Mutations in a minibinder against a putative pterin-4-alpha-carbinolamine dehydratase

The target, a putative pterin-4-alpha-carbinolamine dehydratase from Flavobacteriaceae, or possibly one domain of it: MTKLDHAQIENLLQELDGWTYANGSIQKSFIFKDFKEAFSIMTRIAFEAEQQNHHPNWENVYNQLTIKLNTHDVGGITQNDFDLATAIEDITSKG

The starting binder, 91 residues long: GKSKEEKIEELAEEFLEAVLNGVNYEKFPGFEIAAAVYELFKQKPTPEQLRQAIEALEEILEEVDPKLKMPIAVAKAAIKVLKEKLEELEQ

The two are predicted to dock like this:
């Protein structure tokens, strides 16, 4: 598990739509159609995080979800953060 | 004596209750599910939102890897808590 440098992070962010890097995390905010869609997506992400053994930080208010990812063990961003972000994009885009 | 399954269920229920009371256990299996329920309760959910949350959890439980025993137990505990809250609001 290798901490990514800034250039590596920027390259991988080019492959994700709407994700930004700040304050040691990559993050994206989502707005869903309604509460049911937001909650359903959150539960799907929760089980994906268990499958990958890599976990997001998030905040939800009604139909809005903000997700922040980092790897505490290395104090930064790793490929695991991008793997989970990619899975989150797959989960949210199939809705 | 309690079975291993019953012990897992009791631990999941205790964990969920702790998270709903504001204790942060980010590394406990199923934390994100507990956190989602916590966020819902902060928003003062309507009976319809509670039903929708129950349905979402029931749907995902049909699809998940059964080896994820503790996260599954937390999701089942969450359904129980949501149903209790729904019953409370409809009294």
């Amino acid at each position: 598990m290798t901490k990514l440098d800034h250039a590596q992070i920027e390259n991988l962010l080019q492959e994700l739509d709407g994700w930004t890097y700040a304050n040691g995390s990559i993050q994206k905010s989502f707005i869903f159609k309604d509460f049911k869609e937001a909650f359903s997506i959150m539960t799907r992400i929760a089980f994906e995080a268990e499958q990958q053994n890599h976990h997001p930080n998030w905040e939800n208010v009604y139909n809005q979800l903000t997700i922040k990812l980092n790897t505490h063990d290395v104090g930064g961003i790793t490929q695991n953060d991008f793997d989970l972000a990619t899975a989150i994009e797959d989960i949210t885009s199939k809705g | 004596g309690k079975s291993k399954e019953e012990k897992i269920e009791e631990l999941a229920e205790e964990f969920l209750e702790a998270v709903l009371n504001g204790v942060n256990y980010e590394k406990f299996p199923g934390f994100e599910i507990a956190a989602a329920v916590y966020e819902l309760f902060k928003q003062k959910p309507t009976p319809e939102q509670l039903r929708q949350a129950i349905e979402a959890l029931e749907e995902i439980l049909e699809e998940v890897d059964p080896k994820l025993k503790m996260p599954i137990a937390v999701a089942k505990a969450a359904i129980k808590v949501l149903k209790e809250k729904l019953e409370e609001l409809e009294q």

The site on the target ran along a helix from Phe35 to Gln51 and across the neighbouring loops and strand from His55 to Tyr62. It exposed Phe35, Phe39 and Phe47 among charged residues such as Lys36, Arg44 and Glu50. The binder met it mainly with its second and third helices and the start of its fourth. All structures and outcomes here are model predictions, and none was tested by experiment.

The first candidate changed binder glutamine 52 to glutamate, and predicted binding was essentially unaffected. Both side chains, on the third helix, lay against the target's Phe35 and Lys36. The new charge formed no salt bridge with the lysine, and glutamine stayed.

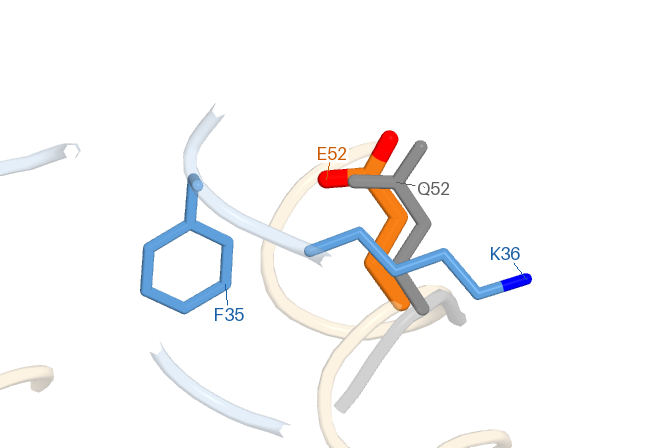
Glutamine 52 to glutamate beside target Phe35 and Lys36, with the old side chain gray, the new one orange and target residues blue. In every panel, a dashed line is a polar contact in that particular model; some don't hold up in repeat predictions, and the text doesn't count them.

For alanine 56 to phenylalanine, one turn along, predicted binding worsened greatly. The alanine had rested on the target's Ser40, whereas the mutant could not be placed on the target with confidence. The ring was probably too bulky for the gap between the helices.

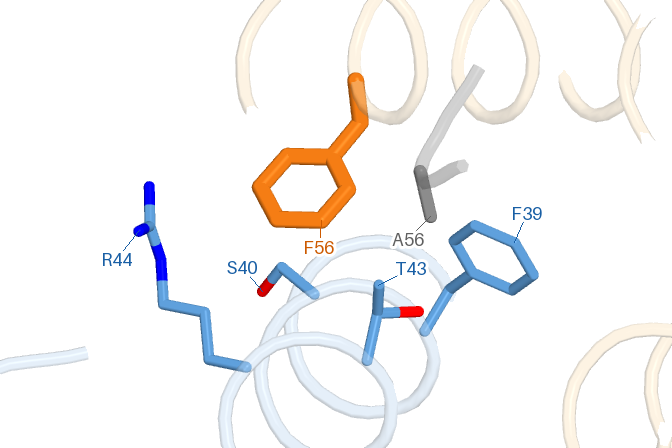
Alanine 56 to phenylalanine, with target Phe39, Ser40, Thr43 and Arg44.

With isoleucine 33 changed to glutamine, the binder was expected to grip about as tightly as the running best. On the second helix, the glutamine kept the isoleucine's contact with target Phe47, and also touched Ala46 and hydrogen-bonded to its backbone. That bond may have offset the loss of hydrophobic surface, but isoleucine was retained.

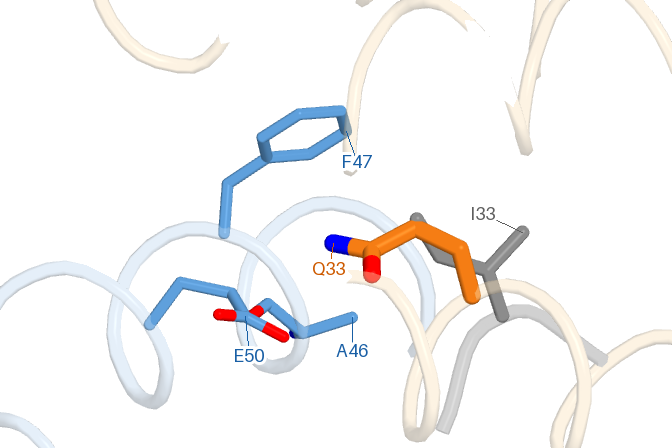
Isoleucine 33 to glutamine, with target Ala46, Phe47 and Glu50.

The next candidate changed valine 64 to isoleucine, which diminished predicted binding. Either residue, in the loop after the third helix, touched only Phe47 on the target. The contacts did not explain the loss, though the extra carbon may have been hard to accommodate.

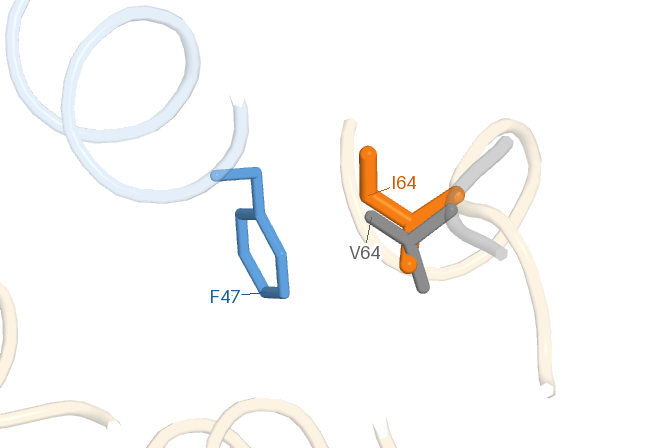
Valine 64 to isoleucine, with target Phe47.

For isoleucine 33 to valine together with alanine 56 to isoleucine, predicted binding improved. Val33 still lay against target Phe47, while Ile56 reached beyond Ser40 to the target's Lys36 and Phe39. Elsewhere, binder Leu40 gained contact with Phe39 and binder Ala75 with Phe47, while the losses included a salt bridge from binder Glu55 to Lys36. Better coverage of the two rings may have helped, but neither mutation could be credited alone. The pair became the running best.

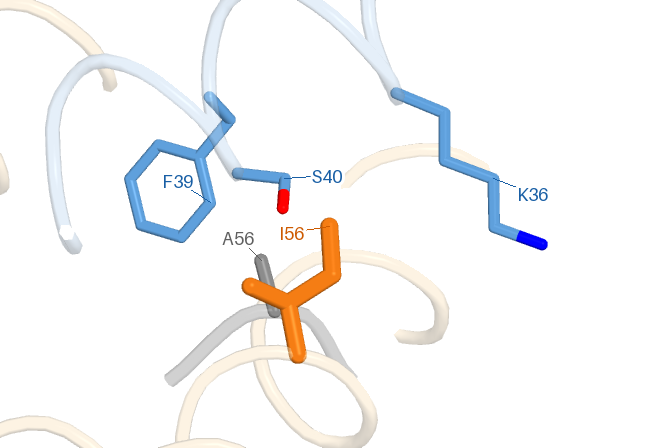
Alanine 56 to isoleucine, with target Lys36, Phe39 and Ser40.

Once isoleucine 56 became asparagine, the modelled grip was far looser than that of the running best. The contacts with target Lys36, Phe39 and Ser40 gave way to a complex with no reliable arrangement. Asparagine is close to isoleucine in size, so the likely cost was burying a polar amide beside Phe39.

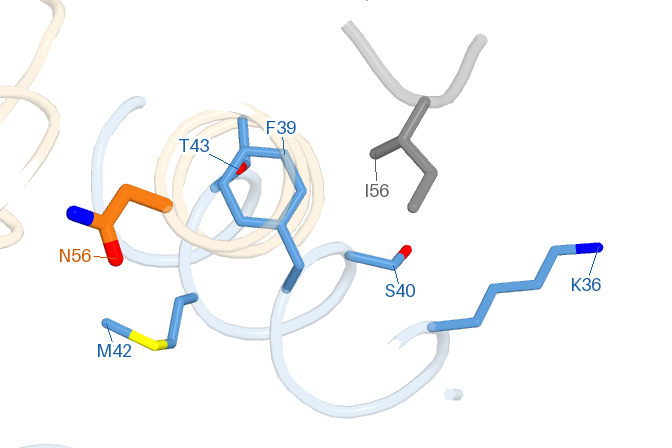
Isoleucine 56 to asparagine, laid onto the earlier design's pose, with target Lys36, Phe39, Ser40, Met42 and Thr43.

Leucine 57 to tyrosine was examined next, and it lowered predicted binding. The leucine, on the third helix, touched target Phe39, and the tyrosine touched Thr43 as well. The longer reach was no benefit, perhaps because a rigid ring and its hydroxyl fitted poorly there.

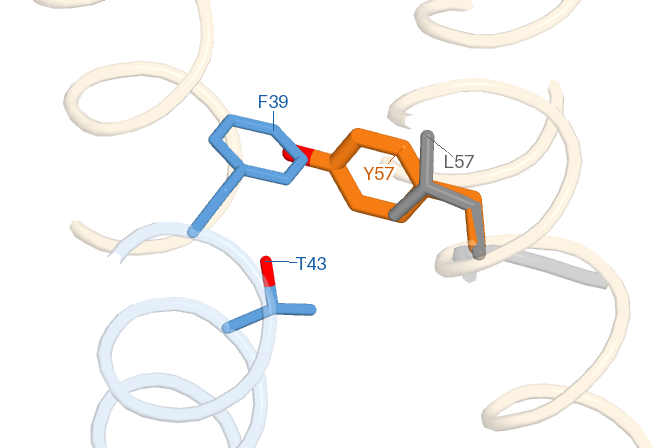
Leucine 57 to tyrosine, with target Phe39 and Thr43.

In the case of glutamate 32 to serine, computed binding improved. The glutamate, near the start of the second helix, had held its negative charge close to the target's Glu50. Serine gave up contact with target Ala49 and Pro56, yet kept the hydrogen bond to His55 and the backbone hydrogen bond to Glu50. Relief of charge repulsion was the likely reason, and Ser32 joined the running best.

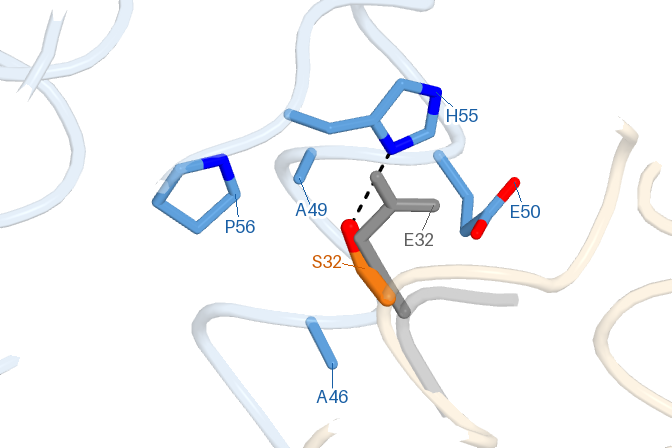
Glutamate 32 to serine, with target Ala46, Ala49, Glu50, His55 and Pro56.

After glutamate 39 was changed to glutamine, the binder was predicted to hold about as firmly as before. This second-helix residue kept its contact with target Met42 and its hydrogen bond to the Asn60 backbone, adding contact with Glu59 and a bond to the Trp58 backbone. Binder Lys42 also formed a salt bridge with Glu59. The additions brought no clear advantage, and glutamate stayed.

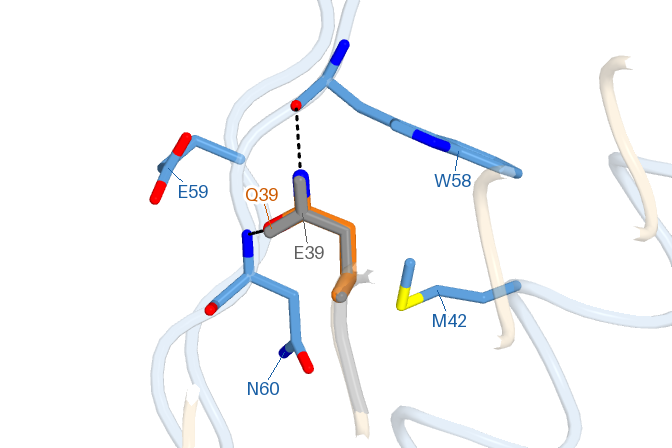
Glutamate 39 to glutamine, with target Met42, Trp58, Glu59 and Asn60.

Another candidate changed proline 71 to alanine, leaving predicted binding much the same. Both residues, on the fourth helix, rested on target Phe47 and Glu50. A small nonpolar side chain seemed sufficient, and the mutation was not carried forward.

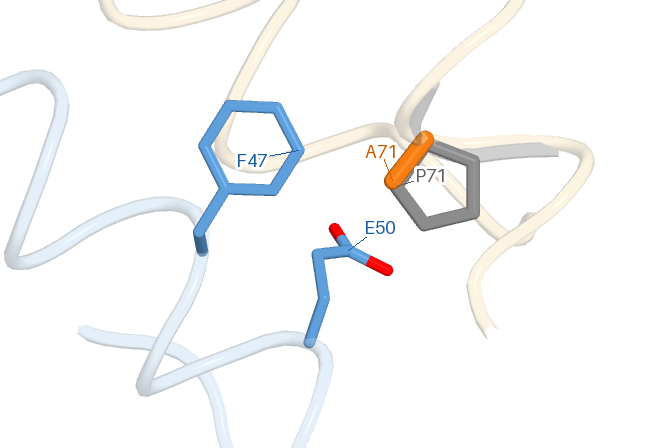
Proline 71 to alanine, with target Phe47 and Glu50.

For leucine 40 to arginine, modelled binding worsened. The leucine, on the second helix, lay against target Phe35 and Phe39. Arginine kept those contacts and added hydrogen bonds to target Asn60 and the Tyr62 backbone, but these presumably did not repay the cost of bringing a charge into an aromatic patch.

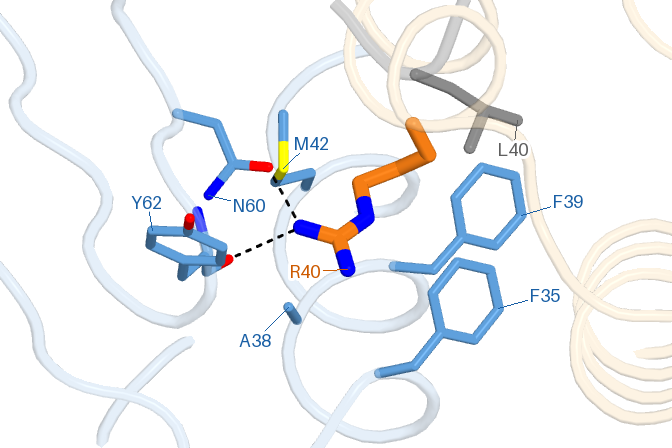
Leucine 40 to arginine, with target Phe35, Ala38, Phe39, Met42, Asn60 and Tyr62.

With glutamate 63 changed to glutamine, the expected grip matched that of the running best. The salt bridge from the end of the third helix to target Arg44 disappeared, and no lasting contact replaced it. The bridge apparently contributed little, as is common where water competes for the charges. Glutamate was kept.

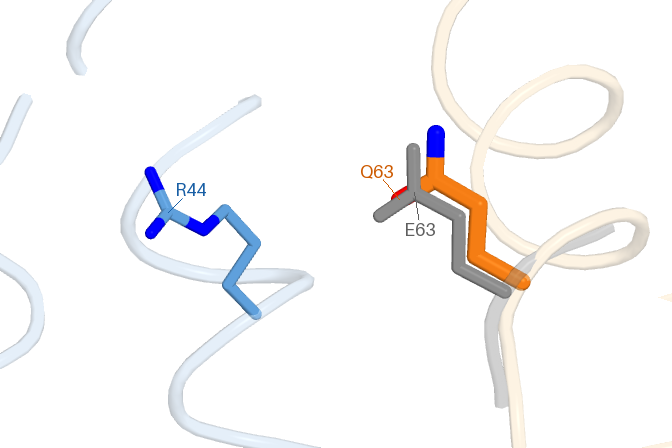
Glutamate 63 to glutamine, with target Arg44.

The following candidate changed glutamine 49 to methionine, which enhanced predicted binding. Both residues, early in the third helix, lay on target Phe35, but methionine's flexible, nonpolar side chain probably suited the ring better than an amide. Binder Ile56 also gained contact with target Thr43, while binder Gln52 left Phe35. This became the running best.

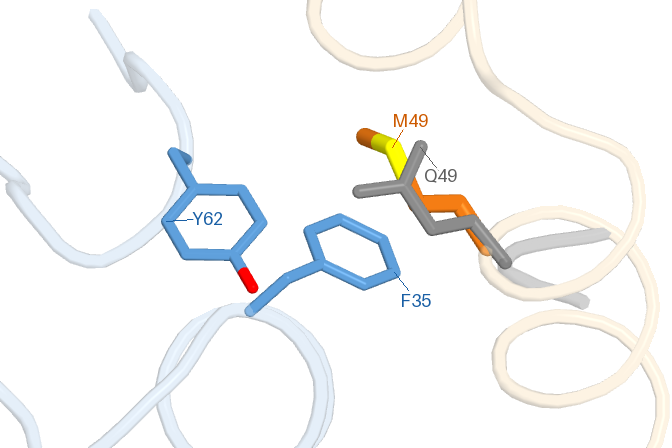
Glutamine 49 to methionine, with target Phe35 and Tyr62.

When glutamate 39 to glutamine was tried with Met49 present, predicted binding held. Glutamine kept the contacts with target Met42, Glu59 and Asn60, and added both contact with Trp58 and a hydrogen bond to its backbone. The position again seemed indifferent to charge, and glutamate remained.

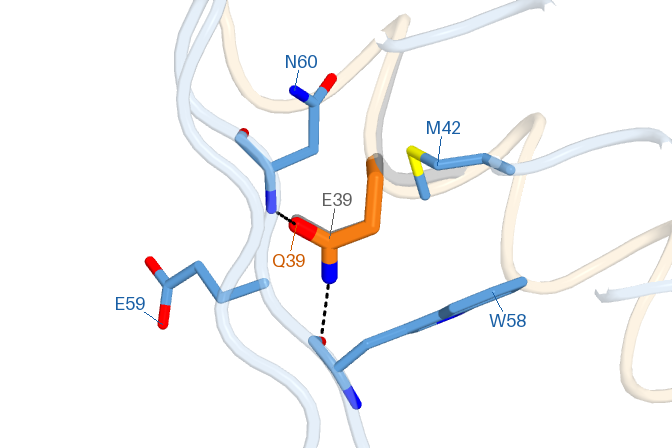
Glutamate 39 to glutamine in the Met49 binder, with target Met42, Trp58, Glu59 and Asn60.

Once glutamine 52 was changed to glutamate in this background, the modelled grip was about that of the running best. Either residue touched only Lys36 on the target. Binder Glu55 regained its salt bridge to that lysine without evident benefit, and the mutation was set aside.

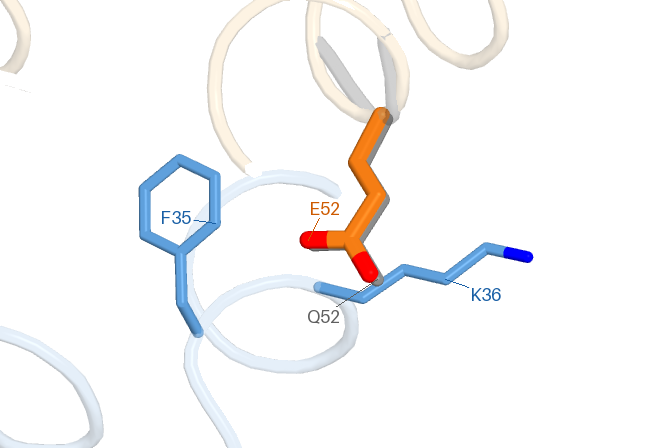
Glutamine 52 to glutamate in the Met49 binder, with target Phe35 and Lys36.

Phenylalanine 15 to leucine was also examined, and it left predicted binding about level. Neither side chain, on the first helix, made a persistent contact with the target. Small shifts elsewhere appeared to matter little, and phenylalanine stayed.

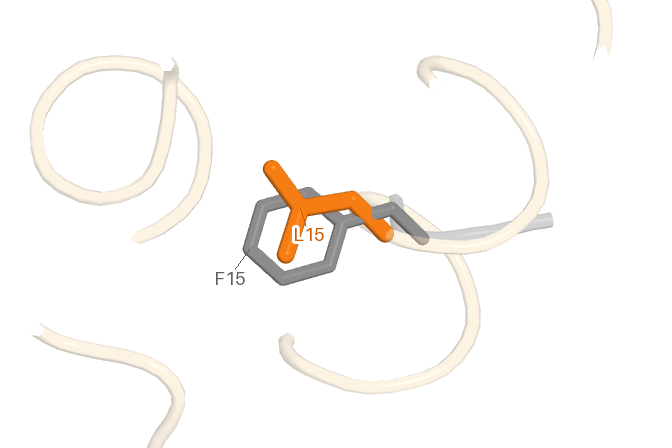
Phenylalanine 15 to leucine, with no target residue close enough to be drawn.

For isoleucine 56 back to alanine, computed binding held. Alanine touched only Ser40 on the target, giving up Lys36, Phe39 and Thr43, while binder Ala36 regained Phe39 and binder Gln52 regained Phe35. Isoleucine remained, but it was dispensable in this background, which cautioned against assigning it the earlier gain from the paired mutations.

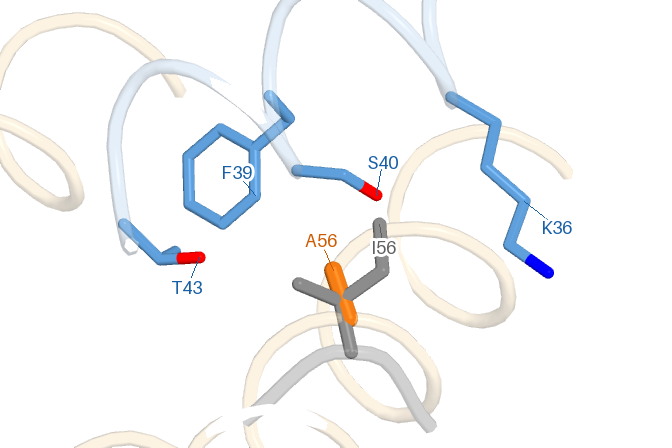
Isoleucine 56 to alanine, with target Lys36, Phe39, Ser40 and Thr43.

With isoleucine 60 changed to leucine, the binder was expected to grip about as tightly as the running best. Leucine kept the third helix in contact with target Thr43 and Phe47 but lost Arg44. Either aliphatic shape seemed adequate, and isoleucine was retained.

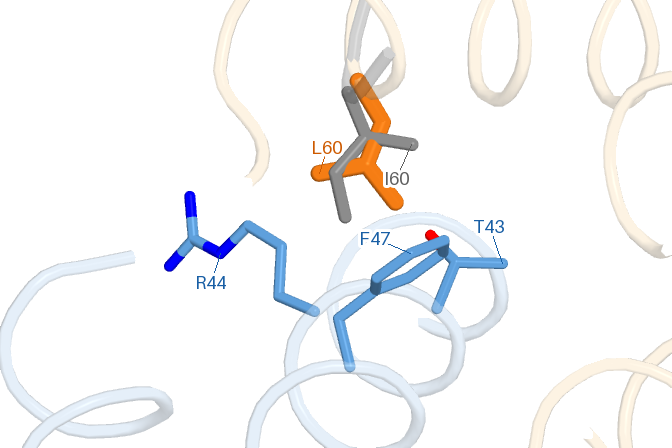
Isoleucine 60 to leucine, with target Thr43, Arg44 and Phe47.

The best design overall carried glutamate 32 to serine, isoleucine 33 to valine, glutamine 49 to methionine and alanine 56 to isoleucine. Its predicted binding was far better than that of the starting binder, and its interface was modelled with confidence.

Its sequence: GKSKEEKIEELAEEFLEAVLNGVNYEKFPGFSVAAAVYELFKQKPTPEMLRQAIEILEEILEEVDPKLKMPIAVAKAAIKVLKEKLEELEQ

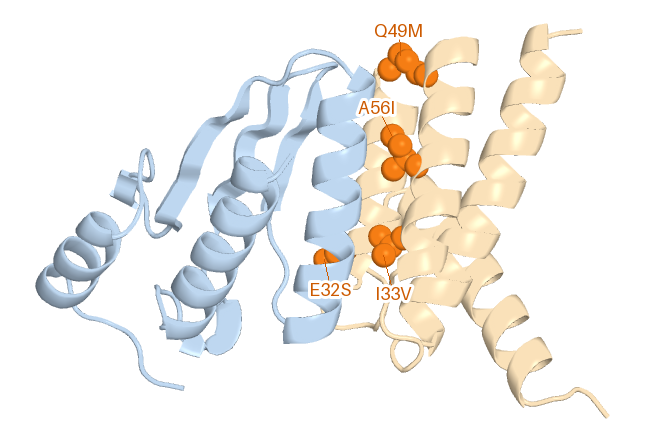
The whole final complex, with the target pale blue, the binder pale orange and side chains that differ from the start as orange spheres.

Taken together, the predictions favored modestly sized nonpolar side chains over the target's three phenylalanines. Binder Met49 and Leu40 covered Phe35, binder Leu40, Ala53 and Ile56 covered Phe39, and binder Val33, Ile60, Val64, Pro71 and Ala75 surrounded Phe47. Binder position 56 accepted alanine or isoleucine but fared far worse with phenylalanine or asparagine. Tyrosine at 57, isoleucine at 64 and arginine at 40 were also disfavored, whereas glutamine at 33, leucine at 60 and alanine at 71 were tolerated.

At the polar edge, the predictions favored a small, neutral hydrogen-bonding residue at binder position 32, reaching target His55 without setting a negative charge beside Glu50. Binder Glu39 and Gln43 supplied hydrogen bonds to target Asn60 and Tyr62. Charge made little difference at binder positions 39, 52 and 63, so the models gave more reason to fit the aromatic patches closely and avoid repulsion than to add salt bridges or hydrogen bonds around the rim.